Scientist: Which surface of the target does the binder cover? The target is a bacterial Glutaredoxin 3: MAGVVMYSSYLCVFCWIAKAMLKKKGVQYELKGVPMIMGWKPPVKNYKEMVERTGGQTTVPQIFVDGEYLGDEETMAALEKRGQLDAALKIASA

Our starting design is a helical minibinder of 92 residues: SFKEFMEKFEEEFEKDALKAIKNGMSFEEFFKKFSEKMEDFFEEFIEHLTPADKRKLDRFFKEFSEIFAENPNLDEEAVEEIVRVFRKFLNQ

Predicted starting complex, target first:
């Protein structure tokens, strides 16, 4: 089973949409919390890690599959529209 | 619809915030619990929202969160400010 990791925050619409897509497909995932409330410092570790691993993306959600960067919610939605999201998430064909 | 979700969000926020203030709940605990509740509720609306609705809701959540940015305390002043933000996004 592929290791899906999502960087996420509270009150995040696109995080919620991405989670819903994963849940609908029965994909289990790990969340790495990134508080995006201005005035609160983000969890420095997770935020810096996300920016480094994505080559500069500062927003959530950001999704990784088996350590490889997949993209954000827009990426997932585009892949789903093309019928390619299952393959990108490494969901096995029965 | 967007309006129905926003009205539900406001109603649940006011109830939960007043209860949290009365009970001395920490801001972090309240924010986490409230976000988790509204995520569950959002799932009922996801298919009825246009892409424009989703972007508008995202902007609302950013403004909502910014109220707490300089002072992460849940109090009556914060609730009053949030009501102003609700009015902004419901009417214009």
């Amino acid at each position: 089973m592929a290791g899906v990791v999502m960087y996420s925050s509270y009150l995040c619409v696109f995080c919620w949409i991405a989670k819903a897509m994963l849940k609908k497909k029965g994909v289990q995932y790990e969340l790495k919390g990134v508080p995006m409330i201005m005035g609160w410092k983000p969890p420095v570790k997770n935020y810096k890690e996300m920016v480094e691993r994505t080559g500069g993306q500062t927003t959530v959600p950001q999704i990784f599959v088996d350590g490889e960067y997949l993209g954000d919610e827009e990426t997932m939605a585009a892949l789903e529209k093309r019928g390619q999201l299952d393959a990108a998430l490494k969901i096995a064909s029965a | 619809s967007f309006k129905e979700f926003m009205e539900k969000f406001e109603e649940e926020f006011e109830k939960d915030a007043l209860k949290a203030i009365k009970n001395g709940m920490s801001f972090e605990e309240f924010f986490k619990k409230f976000s988790e509740k509204m995520e569950d509720f959002f799932e009922e609306f996801i298919e009825h929202l246009t892409p424009a609705d989703k972007r508008k809701l995202d902007r609302f959540f950013k403004e909502f969160s910014e109220i707490f940015a300089e002072n992460p305390n849940l109090d009556e002043e914060a609730v009053e400010e949030i009501v102003r933000v609700f009015r902004k996004f419901l009417n214009q």

Colleague: It covers a largely hydrophobic patch. A target helix presents V13, F14, W16 and I17, edged by K19 and K23, and nearby loops add Y10, L11, I37 and W40. The binder lays its second and third helices across them. The structures and binding effects we discuss may be plausible, but all are computed rather than measured.

Scientist: Do the binder mutations F27L, F31R, F42Y and F64Y cost us anything in binding?

Colleague: Yes, the predicted loss is large. In the starting design, these phenylalanines touch the target's loops and helix, from W40 across to I17. The candidate has no reliable bound structure, so I can only infer that adding charge and hydroxyl groups suits this oily surface poorly.

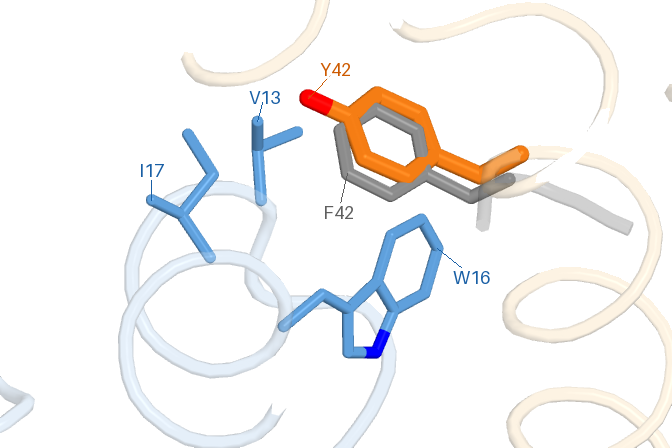
Binder mutation F42Y, with the old side chain in gray, the new one in orange, and target V13, W16 and I17 in blue. Only one of the repeated predictions is pictured each time, with dashes for its possible hydrogen bonds; the discussion ignores those that don't recur across predictions.

Scientist: Good or bad for binding: F42L, E66Q and E70M?

Colleague: Bad, by prediction. On helix 2, F42 spans target V13, W16 and I17, whereas leucine reaches only W16. Binder positions 66 and 70 make no lasting contact either way, so the shorter reach is the likeliest cause, even though binder F68 gains target W40.

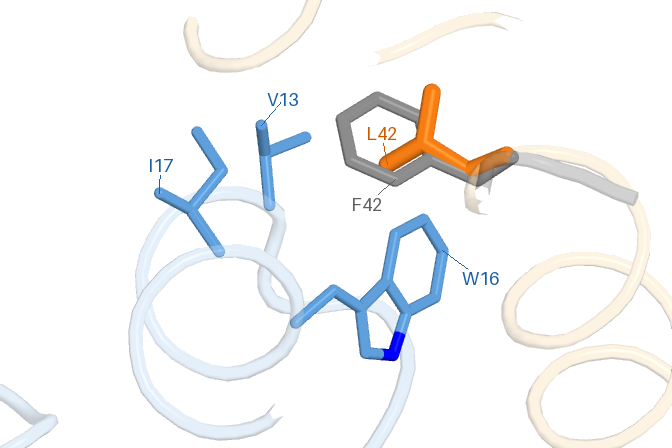
F42L beside target V13, W16 and I17.

Scientist: Predict the consequence of P51R for target engagement.

Colleague: Probably no change. The proline on helix 3 has no stable partner, while arginine lies against target F14 and forms a salt bridge with E73. Exposed charge pairs often gain little over staying hydrated, which may apply here. The starting design remains the running best.

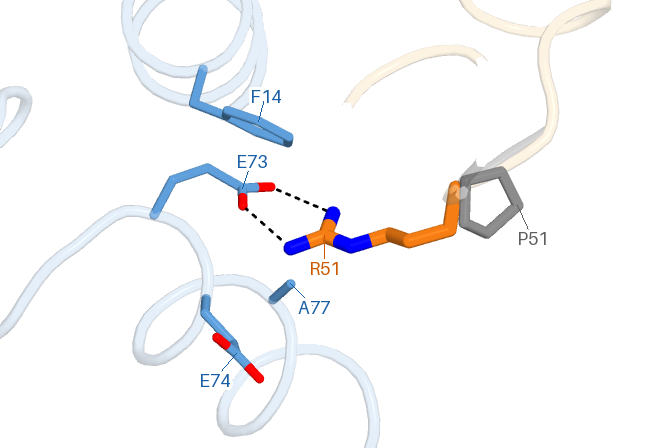
P51R with target F14, E73, E74 and A77.

Scientist: Is there a binding cost to E43M, K54G, L57F and S65K?

Colleague: No cost; predicted binding holds. Binder M43 trades a salt bridge with target K23 for packing on W16 and A20, and G54 gives up target I17. Binder F57 keeps target V13, while K65 hydrogen-bonds to the target backbone at Y10 and L11. Gains and losses may cancel, and the mutations are not kept.

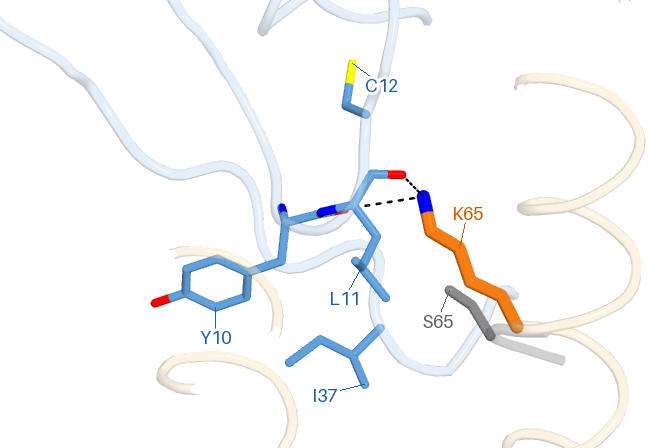
S65K near target Y10, L11, C12 and I37.

Scientist: Are F27Y, K32R, M38S and E39L good or bad for binding?

Colleague: Very bad, the prediction says. All lie on helix 2, where E39 normally hydrogen-bonds to target W16 and pairs with K19. Leucine can do neither. But the residues facing target W40 and Y10 change too, and without a dependable model of the complex the cause stays open.

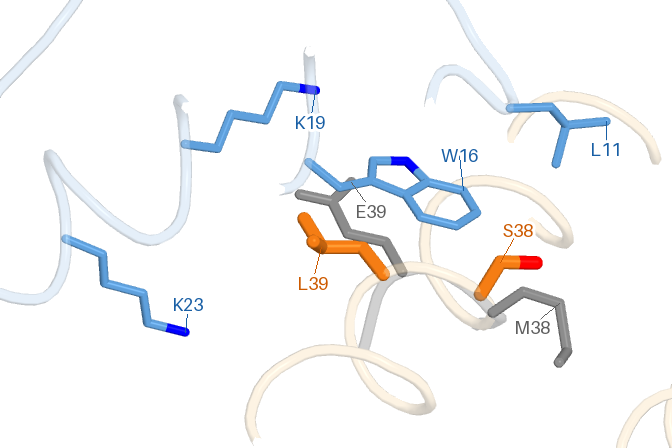
E39L and M38S with target L11, W16, K19 and K23.

Scientist: What do you predict for engagement with F42L, F61R, F64M and A69W?

Colleague: Probably much weaker engagement. The candidate finds no convincing placement on the target. In the running best, binder F61 sits among target L11, V13 and W16, with F42 sharing that patch. Putting a charge there while shrinking its neighbour plausibly undermines the centre of the interface.

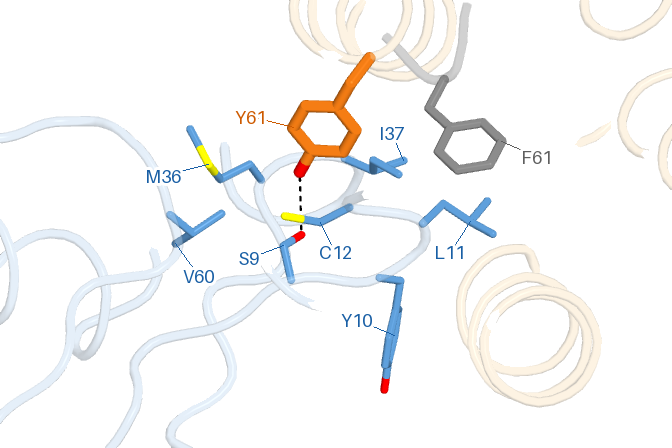
F61Y, a separate mutation, near target Y10, L11, C12, M36 and I37.

Scientist: Take F31Y, S35D and F61Y, the candidate that precedes that set. Do they cost us binding?

Colleague: Yes, predicted binding falls. Binder Y31 keeps its partners. D35 gains a hydrogen bond to target W16 but stops packing against L11, and binder Y61 leaves target V13 and W16 for C12, retaining L11. Extra polarity may be unwelcome here. Neither set is kept.

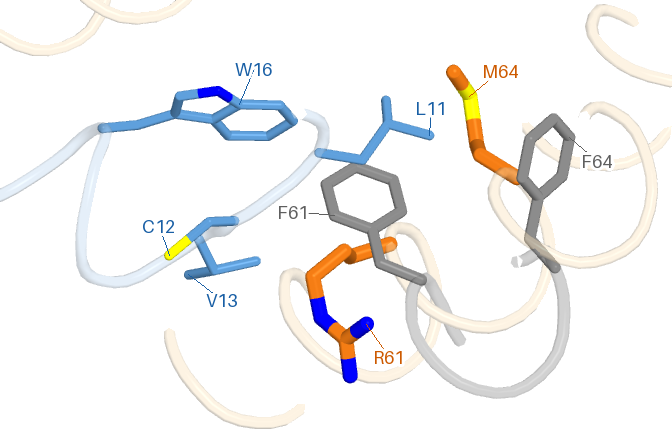
F61R and F64M beside target L11, C12, V13 and W16.

Scientist: Good or bad for binding: F31V, F61L and E66V?

Colleague: Neither, as modelled. Binder L61 still reaches target L11, V13 and W16, suggesting that a sizeable hydrophobic side chain can do this job without a ring. Binder V31 loses target I37, and position 66 remains uninvolved. The running best is unchanged.

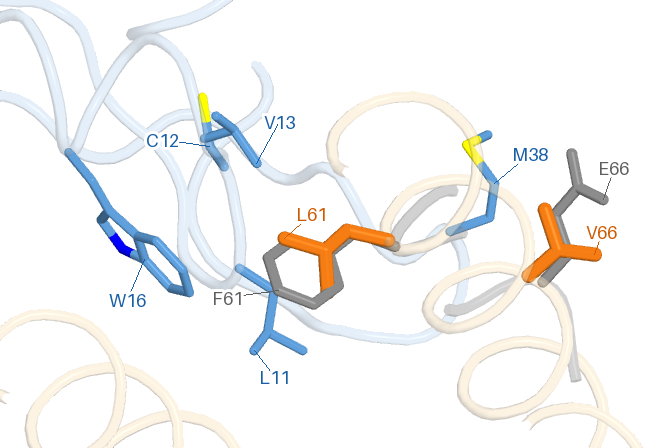
F61L and E66V with target L11, V13, W16 and M38.

Scientist: Predict how E28K, F64Y, E66S and A69K affect engagement.

Colleague: Probably weaker engagement. Binder K28 still meets target W40, Y64 still meets target L11, and S66 has no regular partner. Position 69 goes from grazing target I37 to resting on the target's M38. These contacts don't explain the decline.

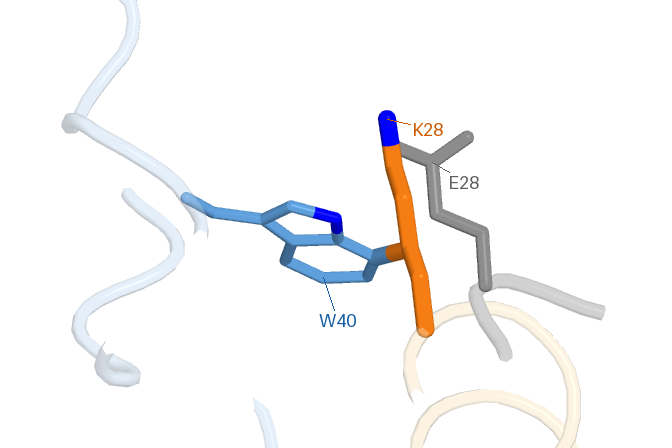
E28K beside target W40.

Scientist: Do F31V, E39W, L57V and F68I cost us any binding?

Colleague: No, binding is expected to hold. Binder W39 gives up the glutamate's polar bonds but spreads over target W16, K19 and A20, which may compensate. Binder V31 shifts toward target M36 and W40, V57 keeps target V13, and I68 settles against target I37 and W40. We stay with the starting design.

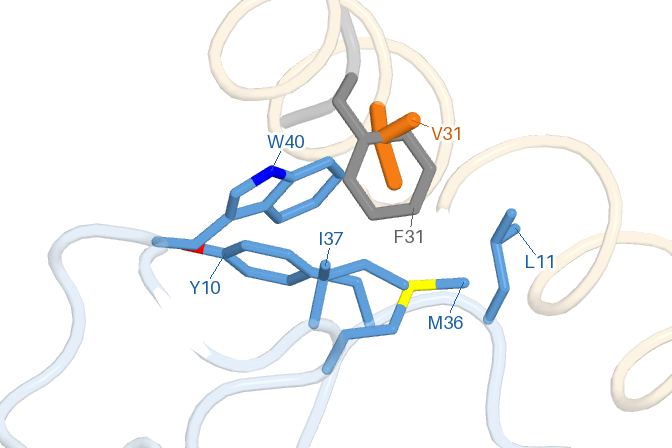
F31V among target Y10, L11, M36, I37 and W40.

Scientist: Good or bad: P51R, K54F, S65A and F68A?

Colleague: Good for predicted binding, and this becomes the running best. On helix 3, K54 meets only target I17, whereas phenylalanine covers V13, F14 and I17. Binder R51 pairs with target E73, A68 touches target W40, and A65 merely skims the loop. Since P51R alone changes little, the broader hydrophobic cover at 54 is an attractive explanation, though nothing isolates it.

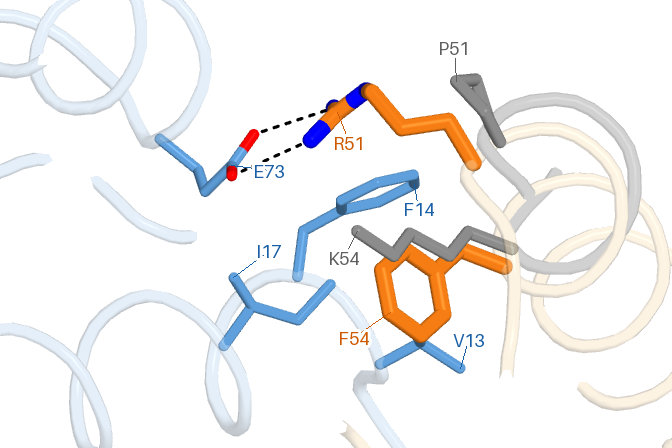
K54F and P51R with target V13, F14, I17 and E73.

Scientist: Predict the consequence of adding F27L, A65L and A69K to that design.

Colleague: Probably stronger engagement, so these carry forward too. Leucine at binder position 65 sits against target M36 and I37, which alanine hardly reaches, and may fill a gap beside that loop. Binder L27 and K69 preserve contact with target W40 and I37 respectively, and could also contribute.

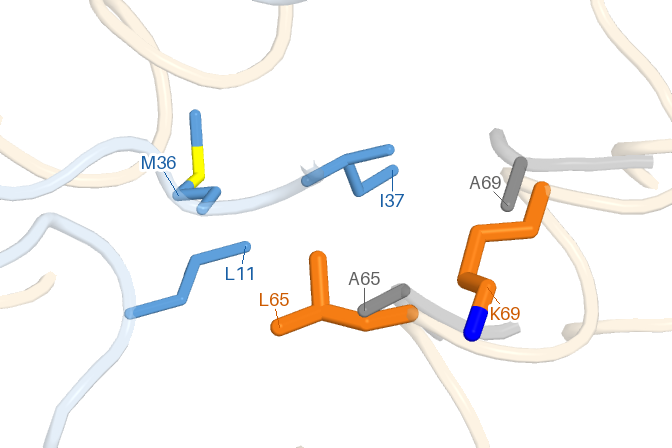
A65L and A69K beside target L11, M36 and I37.

Scientist: Do we sacrifice binding with S35N, L65A and E80R?

Colleague: Yes, modelled binding drops. Returning to alanine at 65 surrenders the packing on target M36 and I37. Binder N35, like the earlier aspartate, hydrogen-bonds to target W16 but no longer packs against L11. R80, on helix 4, stays out of the interface. Either packing loss could matter.

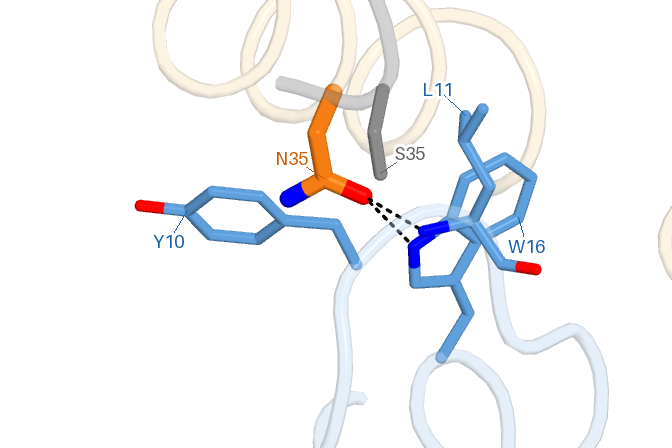
S35N with target Y10, L11 and W16.

Scientist: Are K32H, R55Y and L57D good or bad for binding?

Colleague: Very bad, by prediction. No trustworthy complex emerges. In the running best, binder K32 rests on target Y10, R55 brushes target F14, and L57 covers target V13. Phenylalanine and valine at 57 both preserve that contact, so I suspect the cost of burying aspartate against a hydrocarbon surface.

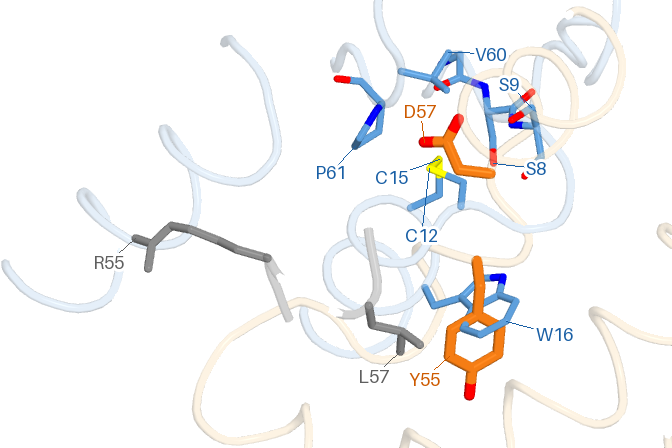
R55Y and L57D laid onto the earlier design's pose, with target residues including Y7, C12, C15 and W16.

Scientist: What happens to engagement with F54W, F61A and K69V?

Colleague: It probably becomes much weaker. Binder A61 loses target V13 and W16 and scarcely reaches L11. Binder W54 also lets go of target V13, while V69 keeps target I37. Given that leucine is tolerated at 61, alanine is likely too small, leaving a hollow in the interface.

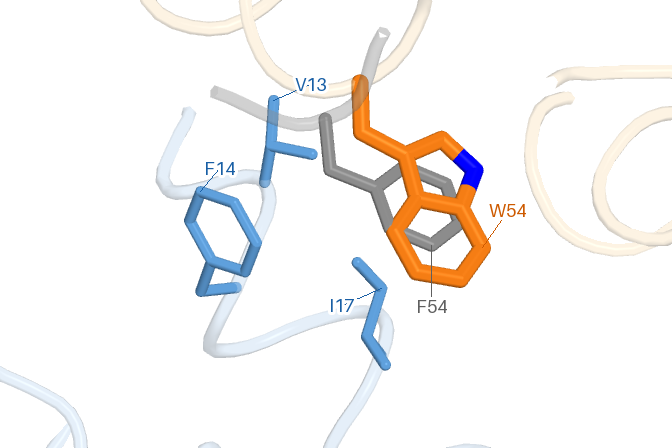
F54W beside target V13, F14 and I17.

Scientist: Do E39L, F42I, E43I and L57V cost us anything?

Colleague: Yes, a great deal of predicted binding. Binder L39 and I43 still touch the target helix, but the salt bridges to its K19 and K23 disappear. Binder I42 loses target V13, although V57 retains it, and binder S35 loses its hold on target L11. Each salt bridge is dispensable in an earlier candidate, so the damage may come from position 42 or from accumulated losses.

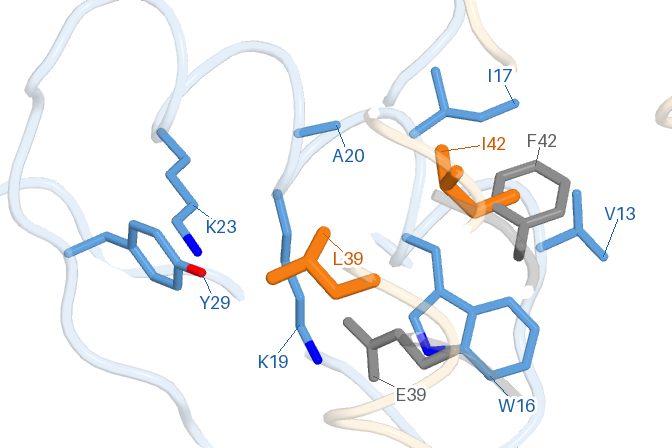
E39L and F42I with target V13, W16, I17, K19, A20 and K23.

Scientist: Good or bad for binding: F42G alone?

Colleague: Bad, as computed. With no side chain, glycine abandons target V13 and I17 and only grazes W16. Binder F31 and K32 lose loop contacts as well, and new contacts elsewhere evidently don't compensate. This isolates the value of F42, although glycine may also loosen the helix.

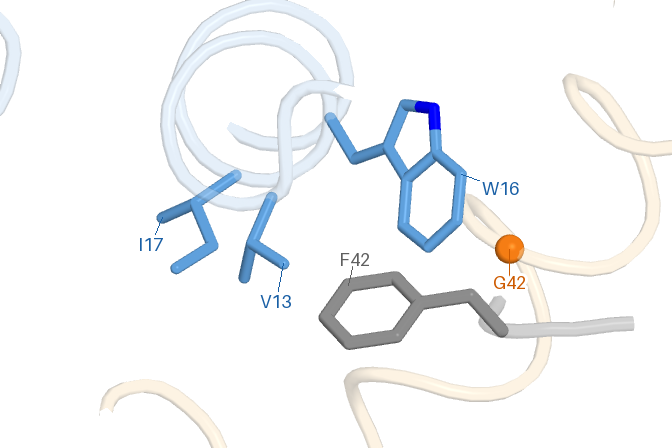
F42G facing target V13, W16 and I17.

Scientist: Predict the consequence of binder M38F for target engagement.

Colleague: Probably stronger engagement, and the mutation is kept. Methionine on helix 2 makes only glancing contact with target W16, while phenylalanine packs against it. A rigid aromatic ring plausibly fits the broad tryptophan better, enough to outweigh binder F64 slipping off target L11.

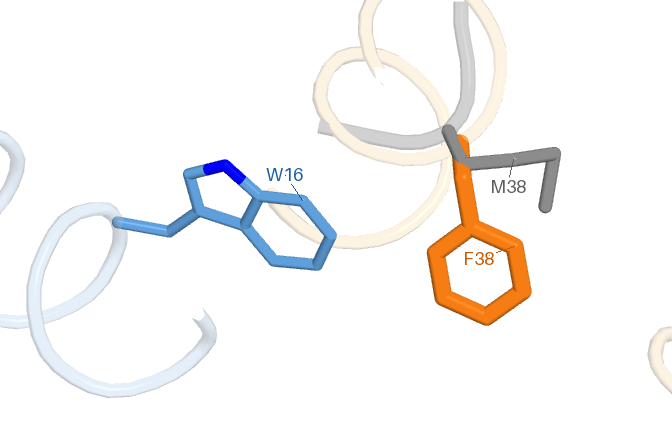
M38F beside target W16.

Scientist: Which design is best overall?

Colleague: That last candidate, which is predicted to bind far better than the start. It carries F27L, M38F, P51R, K54F, S65L, F68A and A69K: SFKEFMEKFEEEFEKDALKAIKNGMSLEEFFKKFSEKFEDFFEEFIEHLTRADFRKLDRFFKEFLEIAKENPNLDEEAVEEIVRVFRKFLNQ

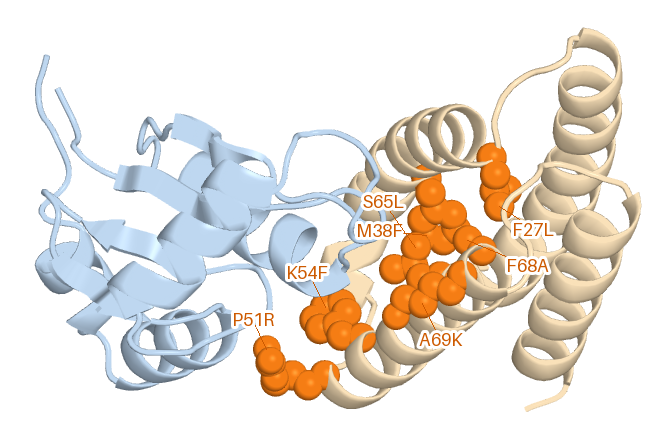
The final complex, with the target in pale blue, the binder in pale orange, and side chains that differ from the start as orange spheres.

Scientist: So what does this target want from a binder?

Colleague: The predictions favor broad hydrophobic cover of target L11, V13, F14, W16 and I17. On the binder, that means phenylalanine at 38 and 42, each supported by a single mutation. Grouped mutations also point to phenylalanine at 54, phenylalanine or leucine at 61, a nonpolar residue at 57, and leucine at 65 to reach target M36 and I37.

Around that centre, they favor a small serine at binder position 35, which both packs against target L11 and hydrogen-bonds to its backbone. Binder E28, F31 and A68 cover target W40. Binder E39, E43 and R51 pair with target K19, K23 and E73, though no single salt bridge appears decisive. The things to avoid are charge at binder positions 31, 57 and 61, a tiny residue at 61, aspartate or asparagine at 35, and replacing F42.